The target was a DUF4286 domain-containing protein from Cytophagales: MILYNITMNVDLRIEREFLRWMKDVHVPDVMNTGLPINNNVLKLLTEIDNGGATYTFQYWFQTMEDFLTYQSRYQSALQQQVADRYTNRYTSFRTLLEEV

The starting nanobody (VHH), numbered sequentially along its chain, was: QVQLVESGGGMVQPGGSLRLSCAASGFTLEEYFMSWVRRAPGKGPEWVSTIIGEEGETYYADSVKGRFTISRDNAKNTLYLQMNSLKPEDTALYYCARMGDVDYSSNDFVYWGQGTQVTVSS

Computed backbone of the complex, before any changes:
Amino acid sequence: MILYNITMNVDLRIEREFLRWMKDVHVPDVMNTGLPINNNVLKLLTEIDNGGATYTFQYWFQTMEDFLTYQSRYQSALQQQVADRYTNRYTSFRTLLEEV
Amino acid sequence: QVQLVESGGGMVQPGGSLRLSCAASGFTLEEYFMSWVRRAPGKGPEWVSTIIGEEGETYYADSVKGRFTISRDNAKNTLYLQMNSLKPEDTALYYCARMGDVDYSSNDFVYWGQGTQVTVSS
């Protein structure tokens, strides 16, 4: 299985609203593409004080081909959805992992 | 400036072959997920094939497995798609795309070329 993991550090002033919108709108929109089979939303508990809150948004894909299909068809629009709403209020990075 | 320029499209009969090329500039191919994506009339983008990283691991959509081969020439910074045993359903505008980099920290905007048309008909 393939794990697409997005780690986001968000401005504390928008943390509650960000998490609500992510869980109510963005994560469902990602899942509704039909390509991920599961998701997790996790908060980093061992955070260095950096002025933000850190969350990881995890999407599981059965195969690399399913992830590459998602990447090609949907990823740009879904990334832009977050960027449009929260301009300059977060940083993010992505890791792609394979279950061994 | 990132540029991707596709070529090699054309009209071919079923069972024929074509080789698409994508000349890349402004970046190093082996640092990225590099894909071929196609768009048939009235349809959304369909992933075809990807080559990844320094090792050059390759992946294919089920619909093209065994018929299409993705490759690259790092010295020429050029991506290729060899298409054999072409079928009418392969008719589409074929794009070369730089997906995300293998570096986890960068902004992962997708860059597309202008596309090259492949038409498979009797």

All structures and outcomes here were computed, so each verdict reflects a predicted interface and not a measured affinity.

In step 1, the mutation M99D in the binder's CDR3 ranked worse than the starting design. Met99 had rested against target Gln71 and Ser72, whereas Asp99 contacted only Gln71, to which it formed a hydrogen bond. The salt bridge from binder Lys65 to target Glu65 also disappeared. The new bond may not have repaid the cost of shielding a carboxylate from water. The starting design remained the running best.

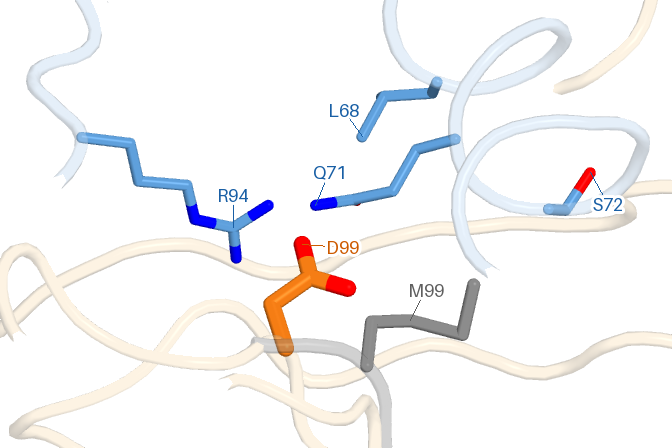
M99D with target Leu68, Gln71, Ser72 and Arg94, showing the old side chain in gray, the new one in orange and target residues in blue. Dashes in these pictures mark polar contacts in a single prediction; only those that persist from model to model count as bonds in the text.

Step 2 combined Y59L in CDR2 with Y104E, D108S and V110N in CDR3, and the variant was predicted to bind worse. Leu59 kept the tyrosine's contact with target Met64 but no longer reached Leu68, and Glu104 lost the packing against target Arg94. The binder shifted, and its Phe33 also left target Leu68. Poorer coverage of that leucine was a plausible cost, although no mutation was isolated. None was kept.

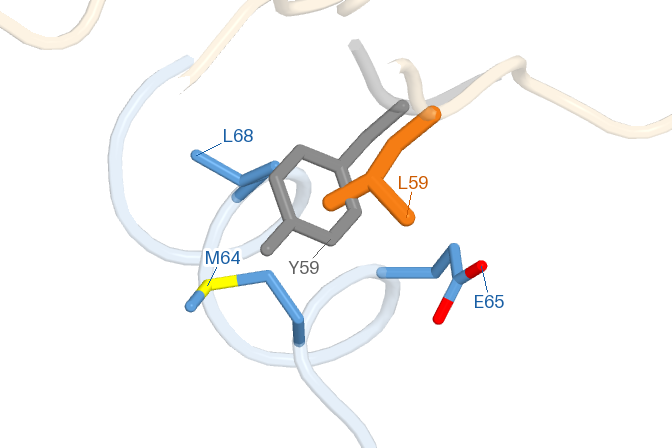
Y59L beside target Met64, Glu65 and Leu68.

Step 3 introduced V102F, Y104R, D108G and V110T, all in CDR3, which together were expected to enhance affinity. Val102 had made no stable contact, but in the shifted pose Phe102 lay against target Tyr4, Phe67, Arg94, Thr95 and Leu96. Arg104 met target Phe93, and binder Asn107 and Phe109 engaged target Gln79. An aromatic ring covering a largely nonpolar patch seemed the likeliest benefit, though the gain belonged to the set. This variant became the running best.

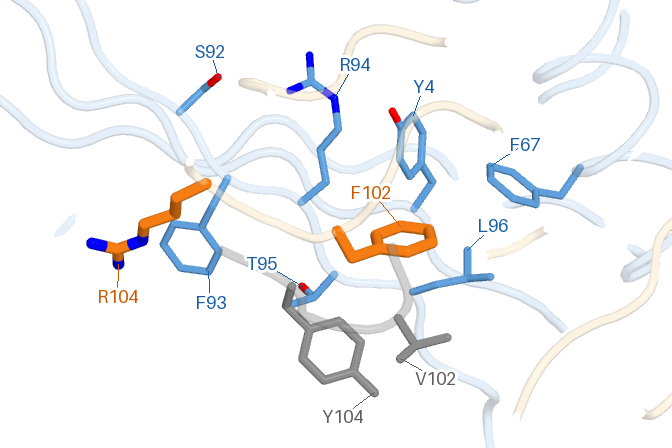
V102F and Y104R with target Tyr4, Phe67 and Ser92 to Leu96, the old binder laid onto the new pose.

With Y59M, M99D, G100R and F102S, step 4 ranked far worse than the running best and was discarded. The binder could not be placed reliably, so its new contacts were unknown. The mutations removed the ring over target Met64 and Leu68 and the ring beside target Tyr4 and Phe67, while adding two charged residues to CDR3. Any of these changes could have contributed.

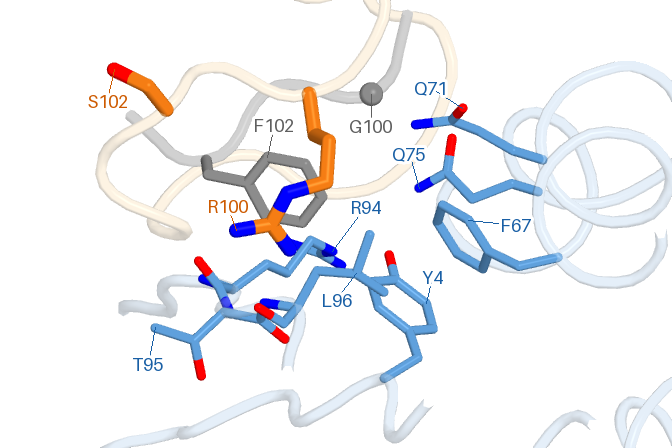
F102S and G100R laid onto the earlier design's pose, near target Tyr4, Phe67, Gln71 and Arg94.

Step 5 made the CDR3 mutations D103G and N107D, and the result was predicted to bind better. Asp103 had lacked a consistent partner, whereas Gly103 formed a backbone-to-backbone hydrogen bond with target Arg94. Asp107 gave up the asparagine's hydrogen bonds to target Gln79 and Ser92, while framework Trp47 regained a contact with target Thr69. Glycine's conformational freedom may have let the loop settle against the target strand. Both mutations were carried forward.

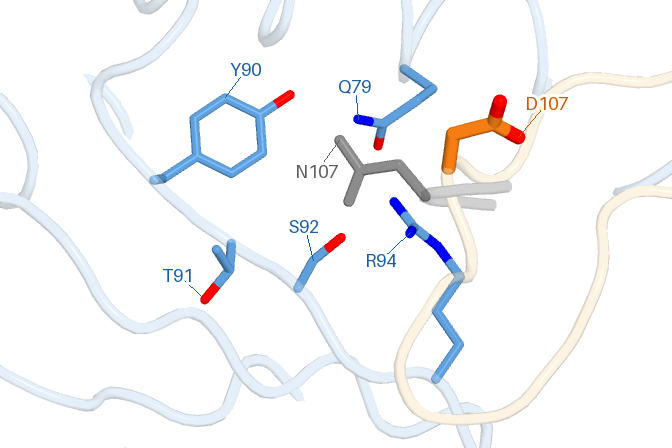
N107D with target Gln79, Tyr90, Thr91, Ser92 and Arg94.

In step 6, G100L and G103L replaced two CDR3 glycines and were expected to reduce affinity. Leu100 touched target Tyr4 and Gln71, in place of a backbone hydrogen bond to Gln71. Leu103 lost the main-chain bond to target Arg94 and found no lasting contact. The added nonpolar surface apparently did not compensate for the looser attachment to the strand, and the glycines stayed.

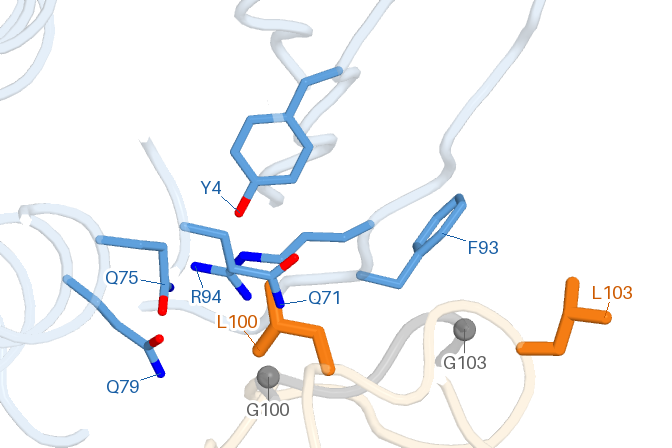
G100L and G103L near target Tyr4, Gln71, Phe93 and Arg94.

Step 7 restored two starting residues through F102V and G103D, and it ranked worse. Val102 still reached target Phe67 and Leu96 but fell short of Tyr4, Arg94 and Thr95. Asp103 again made no persistent contact. This was consistent with a benefit from the large ring and its neighbouring glycine, without separating their shares. The running best was unchanged.

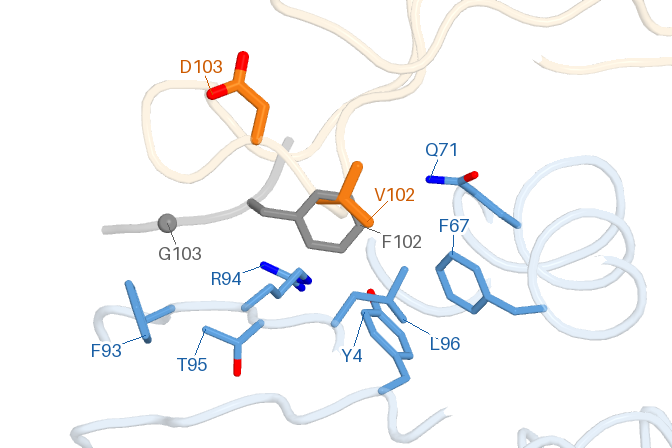
F102V and G103D with target Tyr4, Phe67, Arg94, Thr95 and Leu96.

The step 8 variant, carrying M99L, G103D, D107Y and F109Q, was predicted to bind worse and was set aside. Tyr107 gained packing against target Tyr90 and a backbone hydrogen bond to Arg94. However, the bonds made by binder Gly100 and Gly103 were lost, and Gln109 only grazed target Gln79, where Phe109 had covered Ser76, Gln79 and Gln80. Losses along the loop seemed to outweigh the new contacts.

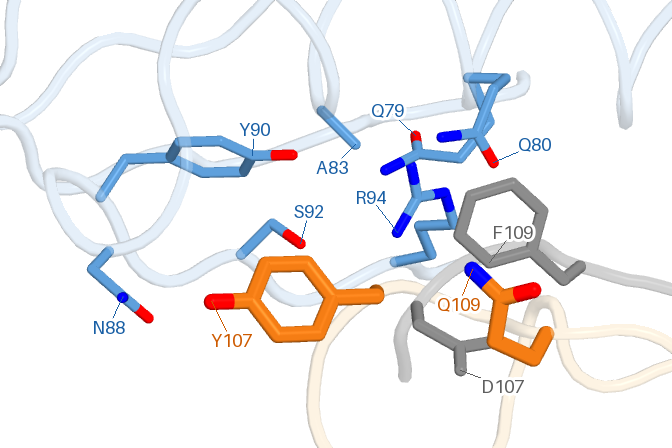
D107Y and F109Q near target Gln79, Gln80, Tyr90 and Arg94.

Step 9 paired Y59S with D107Y and ranked far worse, so neither was retained. No dependable pose emerged from which to read contacts. Serine is too small and polar to cover target Met64 and Leu68 as binder Tyr59 had, which offered one explanation, but an effect of the bulky tyrosine in CDR3 could not be excluded.

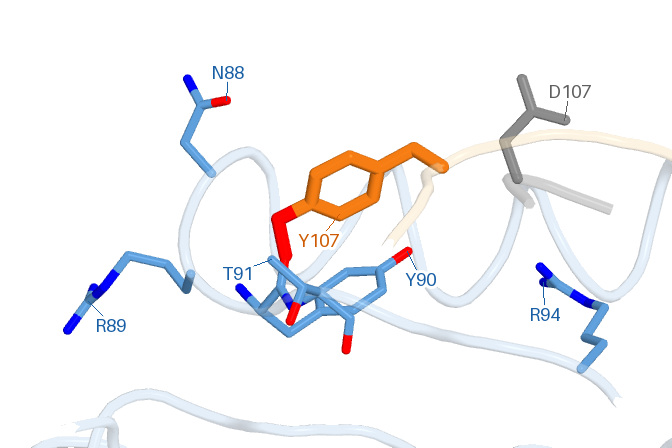
D107Y with target Asn88, Arg89, Tyr90, Thr91 and Arg94.

Step 10 brought together S35G in CDR1, Y59G in CDR2, and D107G and T110Q in CDR3, a set expected to reduce affinity greatly. The modelled complex was too uncertain to interpret. In the running best, Tyr59 covered target Met64 and Leu68, and Thr110 made a backbone hydrogen bond to target Ser76. Removing the ring may have mattered, as may the flexibility of three added glycines. The set was dropped.

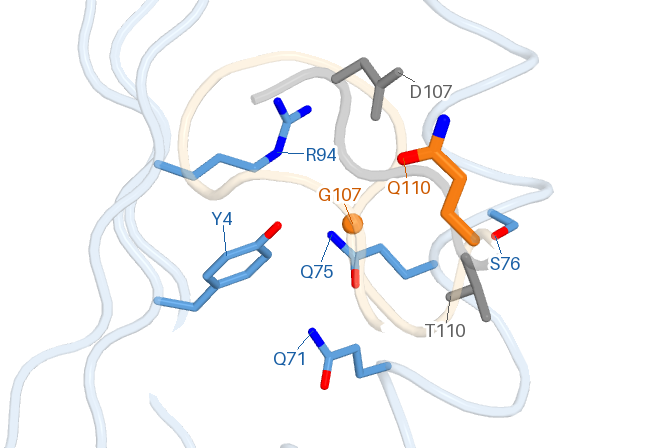
D107G and T110Q laid onto the earlier design's pose, near target Gln71, Gln75, Ser76 and Arg94.

In step 11, F33I in CDR1 and S106L in CDR3 ranked worse than the running best. Phe33 had sat against target Leu68 and Leu96, which the smaller isoleucine scarcely reached. Ser106 had hydrogen-bonded to target Ser92 and Arg94, whereas Leu106 held no regular contact. Framework Pro45 and Trp47 also lost contacts with the target. Either mutation could have been responsible, and neither was adopted.

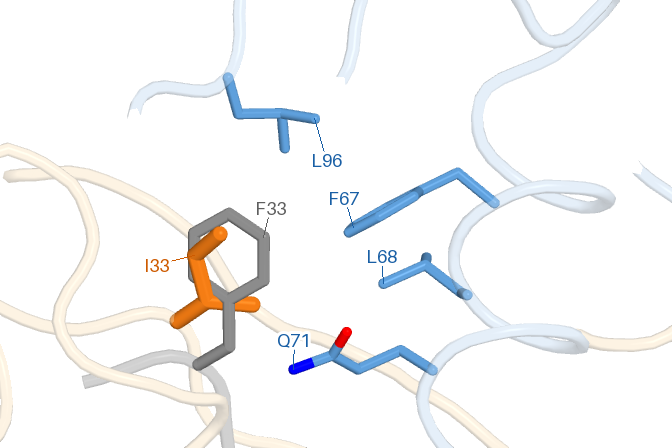
F33I beside target Phe67, Leu68, Gln71 and Leu96.

Step 12 tested G100P with R104G, and predicted binding was essentially unchanged. Pro100 leaned on target Gln71 in place of the glycine's hydrogen bond, while Gly104 lost most of the contact with target Phe93. Binder Ser105 and Asp107 gained hydrogen bonds to target Ser92 and Gln79, respectively. The gains and losses may have cancelled, and the step 5 design remained the running best.

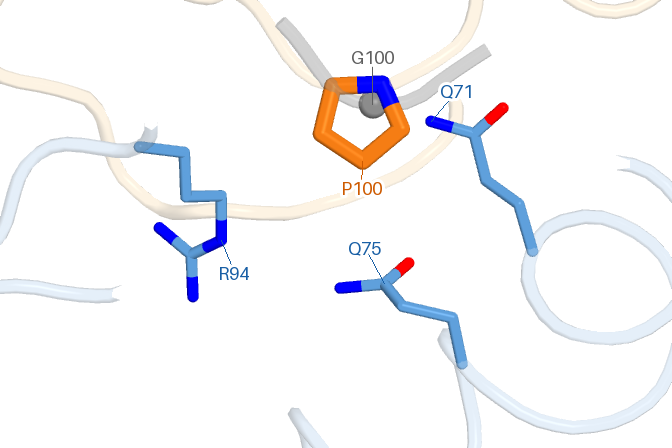
G100P with target Gln71, Gln75 and Arg94.

G100T alone, in step 13, ranked about level with the running best. Thr100 contacted target Arg94 instead of bonding to Gln71. The hydrogen bonds from binder Ser105 and Asp107 appeared again, but Met99 lost target Ser72 and Arg104 lost target Phe93. Position 100 thus seemed able to accept a side chain, although threonine brought no net advantage and was not kept.

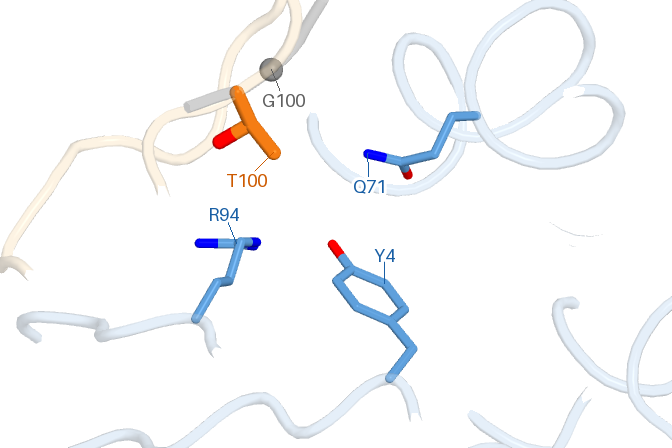
G100T with target Tyr4, Gln71 and Arg94.

Step 14 altered all three CDRs with S35R, T50S, M99G and D107E, and the variant was predicted to bind far worse. Its placement was unreliable, so contacts could not explain the result. Thr50 had touched target Leu68, and Met99 had touched target Gln71 and Ser72. Trimming both may have removed useful packing, while a long, charged Arg35 may have crowded the interface. The running best stood.

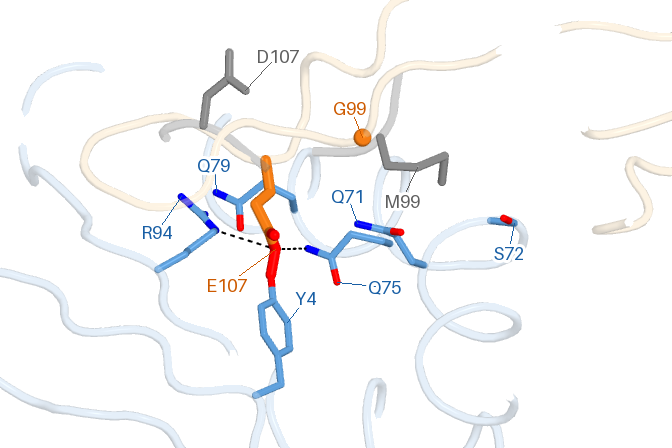
D107E and M99G near target Gln71, Ser72, Gln79 and Arg94.

Step 15 made the single CDR3 mutation R104I, which was expected to leave affinity about the same. Isoleucine lay against target Phe93 as arginine had, with no changes elsewhere. The positive charge therefore appeared dispensable, perhaps because arginine had used its aliphatic stem for this contact. Arg104 was retained.

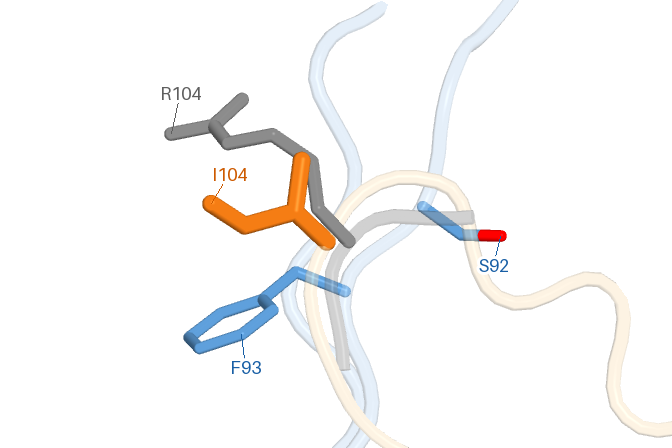
R104I beside target Ser92 and Phe93.

In step 16, G103F ranked worse and was rejected. Phe103 only brushed target Arg94, and the main-chain hydrogen bond was gone. Binder Gly100 also lost its bond to target Gln71, although Asp107 gained one to target Gln79. This step isolated position 103. Since aspartate, leucine and phenylalanine all lacked the bond to the strand, the loop probably needed a geometry most accessible to glycine.

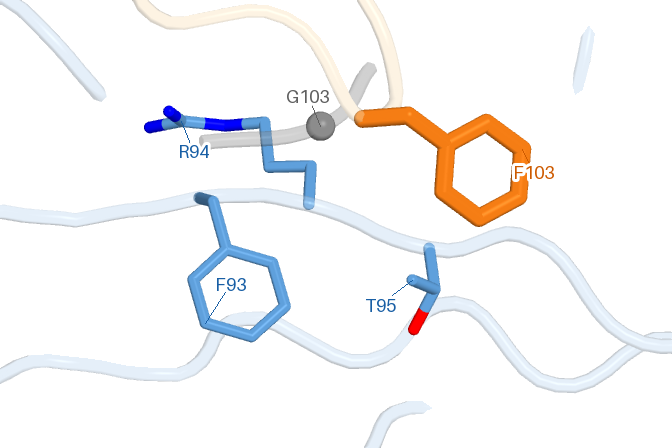
G103F with target Phe93, Arg94 and Thr95.

Step 17 applied G100P by itself, and the design was predicted to bind better, becoming the running best. Pro100 rested on target Gln71, and binder Ser105 and Asp107 bonded to target Ser92 and Gln79. Threonine had produced those bonds without a gain, so proline's rigidity may have helped by holding the loop in shape. Comparison with step 12 suggested that R104G had offset the benefit. The contacts did not show why, since Arg104 lost its packing against target Phe93 here too.

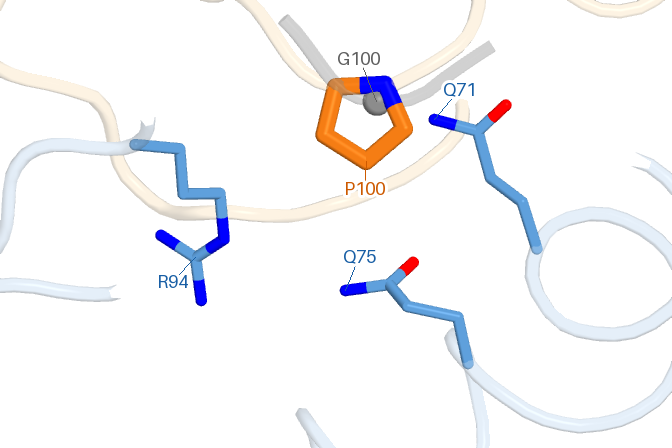
G100P beside target Gln71, Gln75 and Arg94.

Step 18 introduced S106G in CDR3, with no appreciable change in rank. Ser106 had made backbone hydrogen bonds with target Ser92, whereas Gly106 kept only a marginal contact with it. Those bonds apparently contributed little net benefit in this setting, and the mutation was not carried forward.

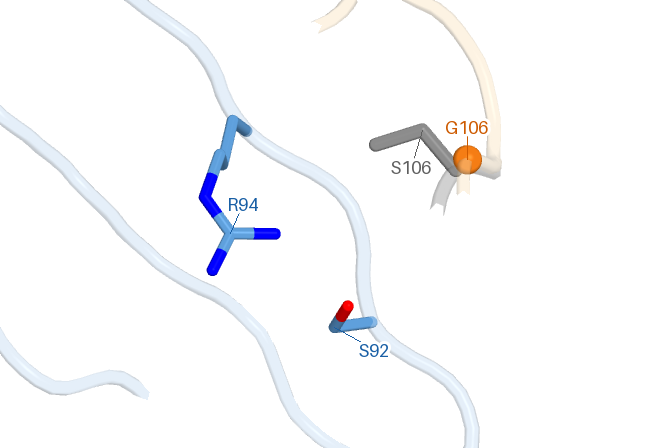
S106G with target Ser92 and Arg94.

The best design overall came from step 17 and ranked far better than the start, with a confidently predicted interface. It carried G100P, V102F, D103G, Y104R, N107D, D108G and V110T, all in CDR3: QVQLVESGGGMVQPGGSLRLSCAASGFTLEEYFMSWVRRAPGKGPEWVSTIIGEEGETYYADSVKGRFTISRDNAKNTLYLQMNSLKPEDTALYYCARMPDFGRSSDGFTYWGQGTQVTVSS

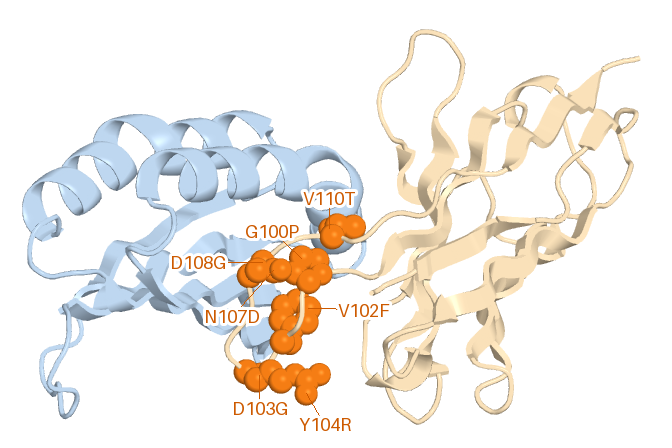
The final complex, with the target in pale blue, the binder in pale orange and side chains that differ from the start as orange spheres.

Against this target, the predictions favored aromatic coverage of nonpolar surface together with a CDR3 backbone that could bond to a strand. Binder Phe33, Trp47, Thr50 and Tyr59 gathered around target Leu68, Phe102 spanned target Tyr4, Phe67 and Arg94 to Leu96, and Phe109 lay along target Gln79, Gln80 and Ala83. Support for the rings at 33, 59, 102 and 109 came from combined mutations. Single mutations gave more direct evidence for a rigid proline at 100, glycine at 103 opposite target Arg94, and methionine over aspartate at 99. Binder position 104 accepted arginine or isoleucine, and 106 accepted serine or glycine.

The predictions argued against a side chain at binder position 103, a negative charge at 99 and smaller replacements for the contacting aromatics. Every variant lacking Tyr59 ranked worse or far worse, although each carried other mutations as well. Added hydrogen bonds alone did not ensure a better rank, and the favored designs kept their nonpolar packing while adjusting the shape of the loop.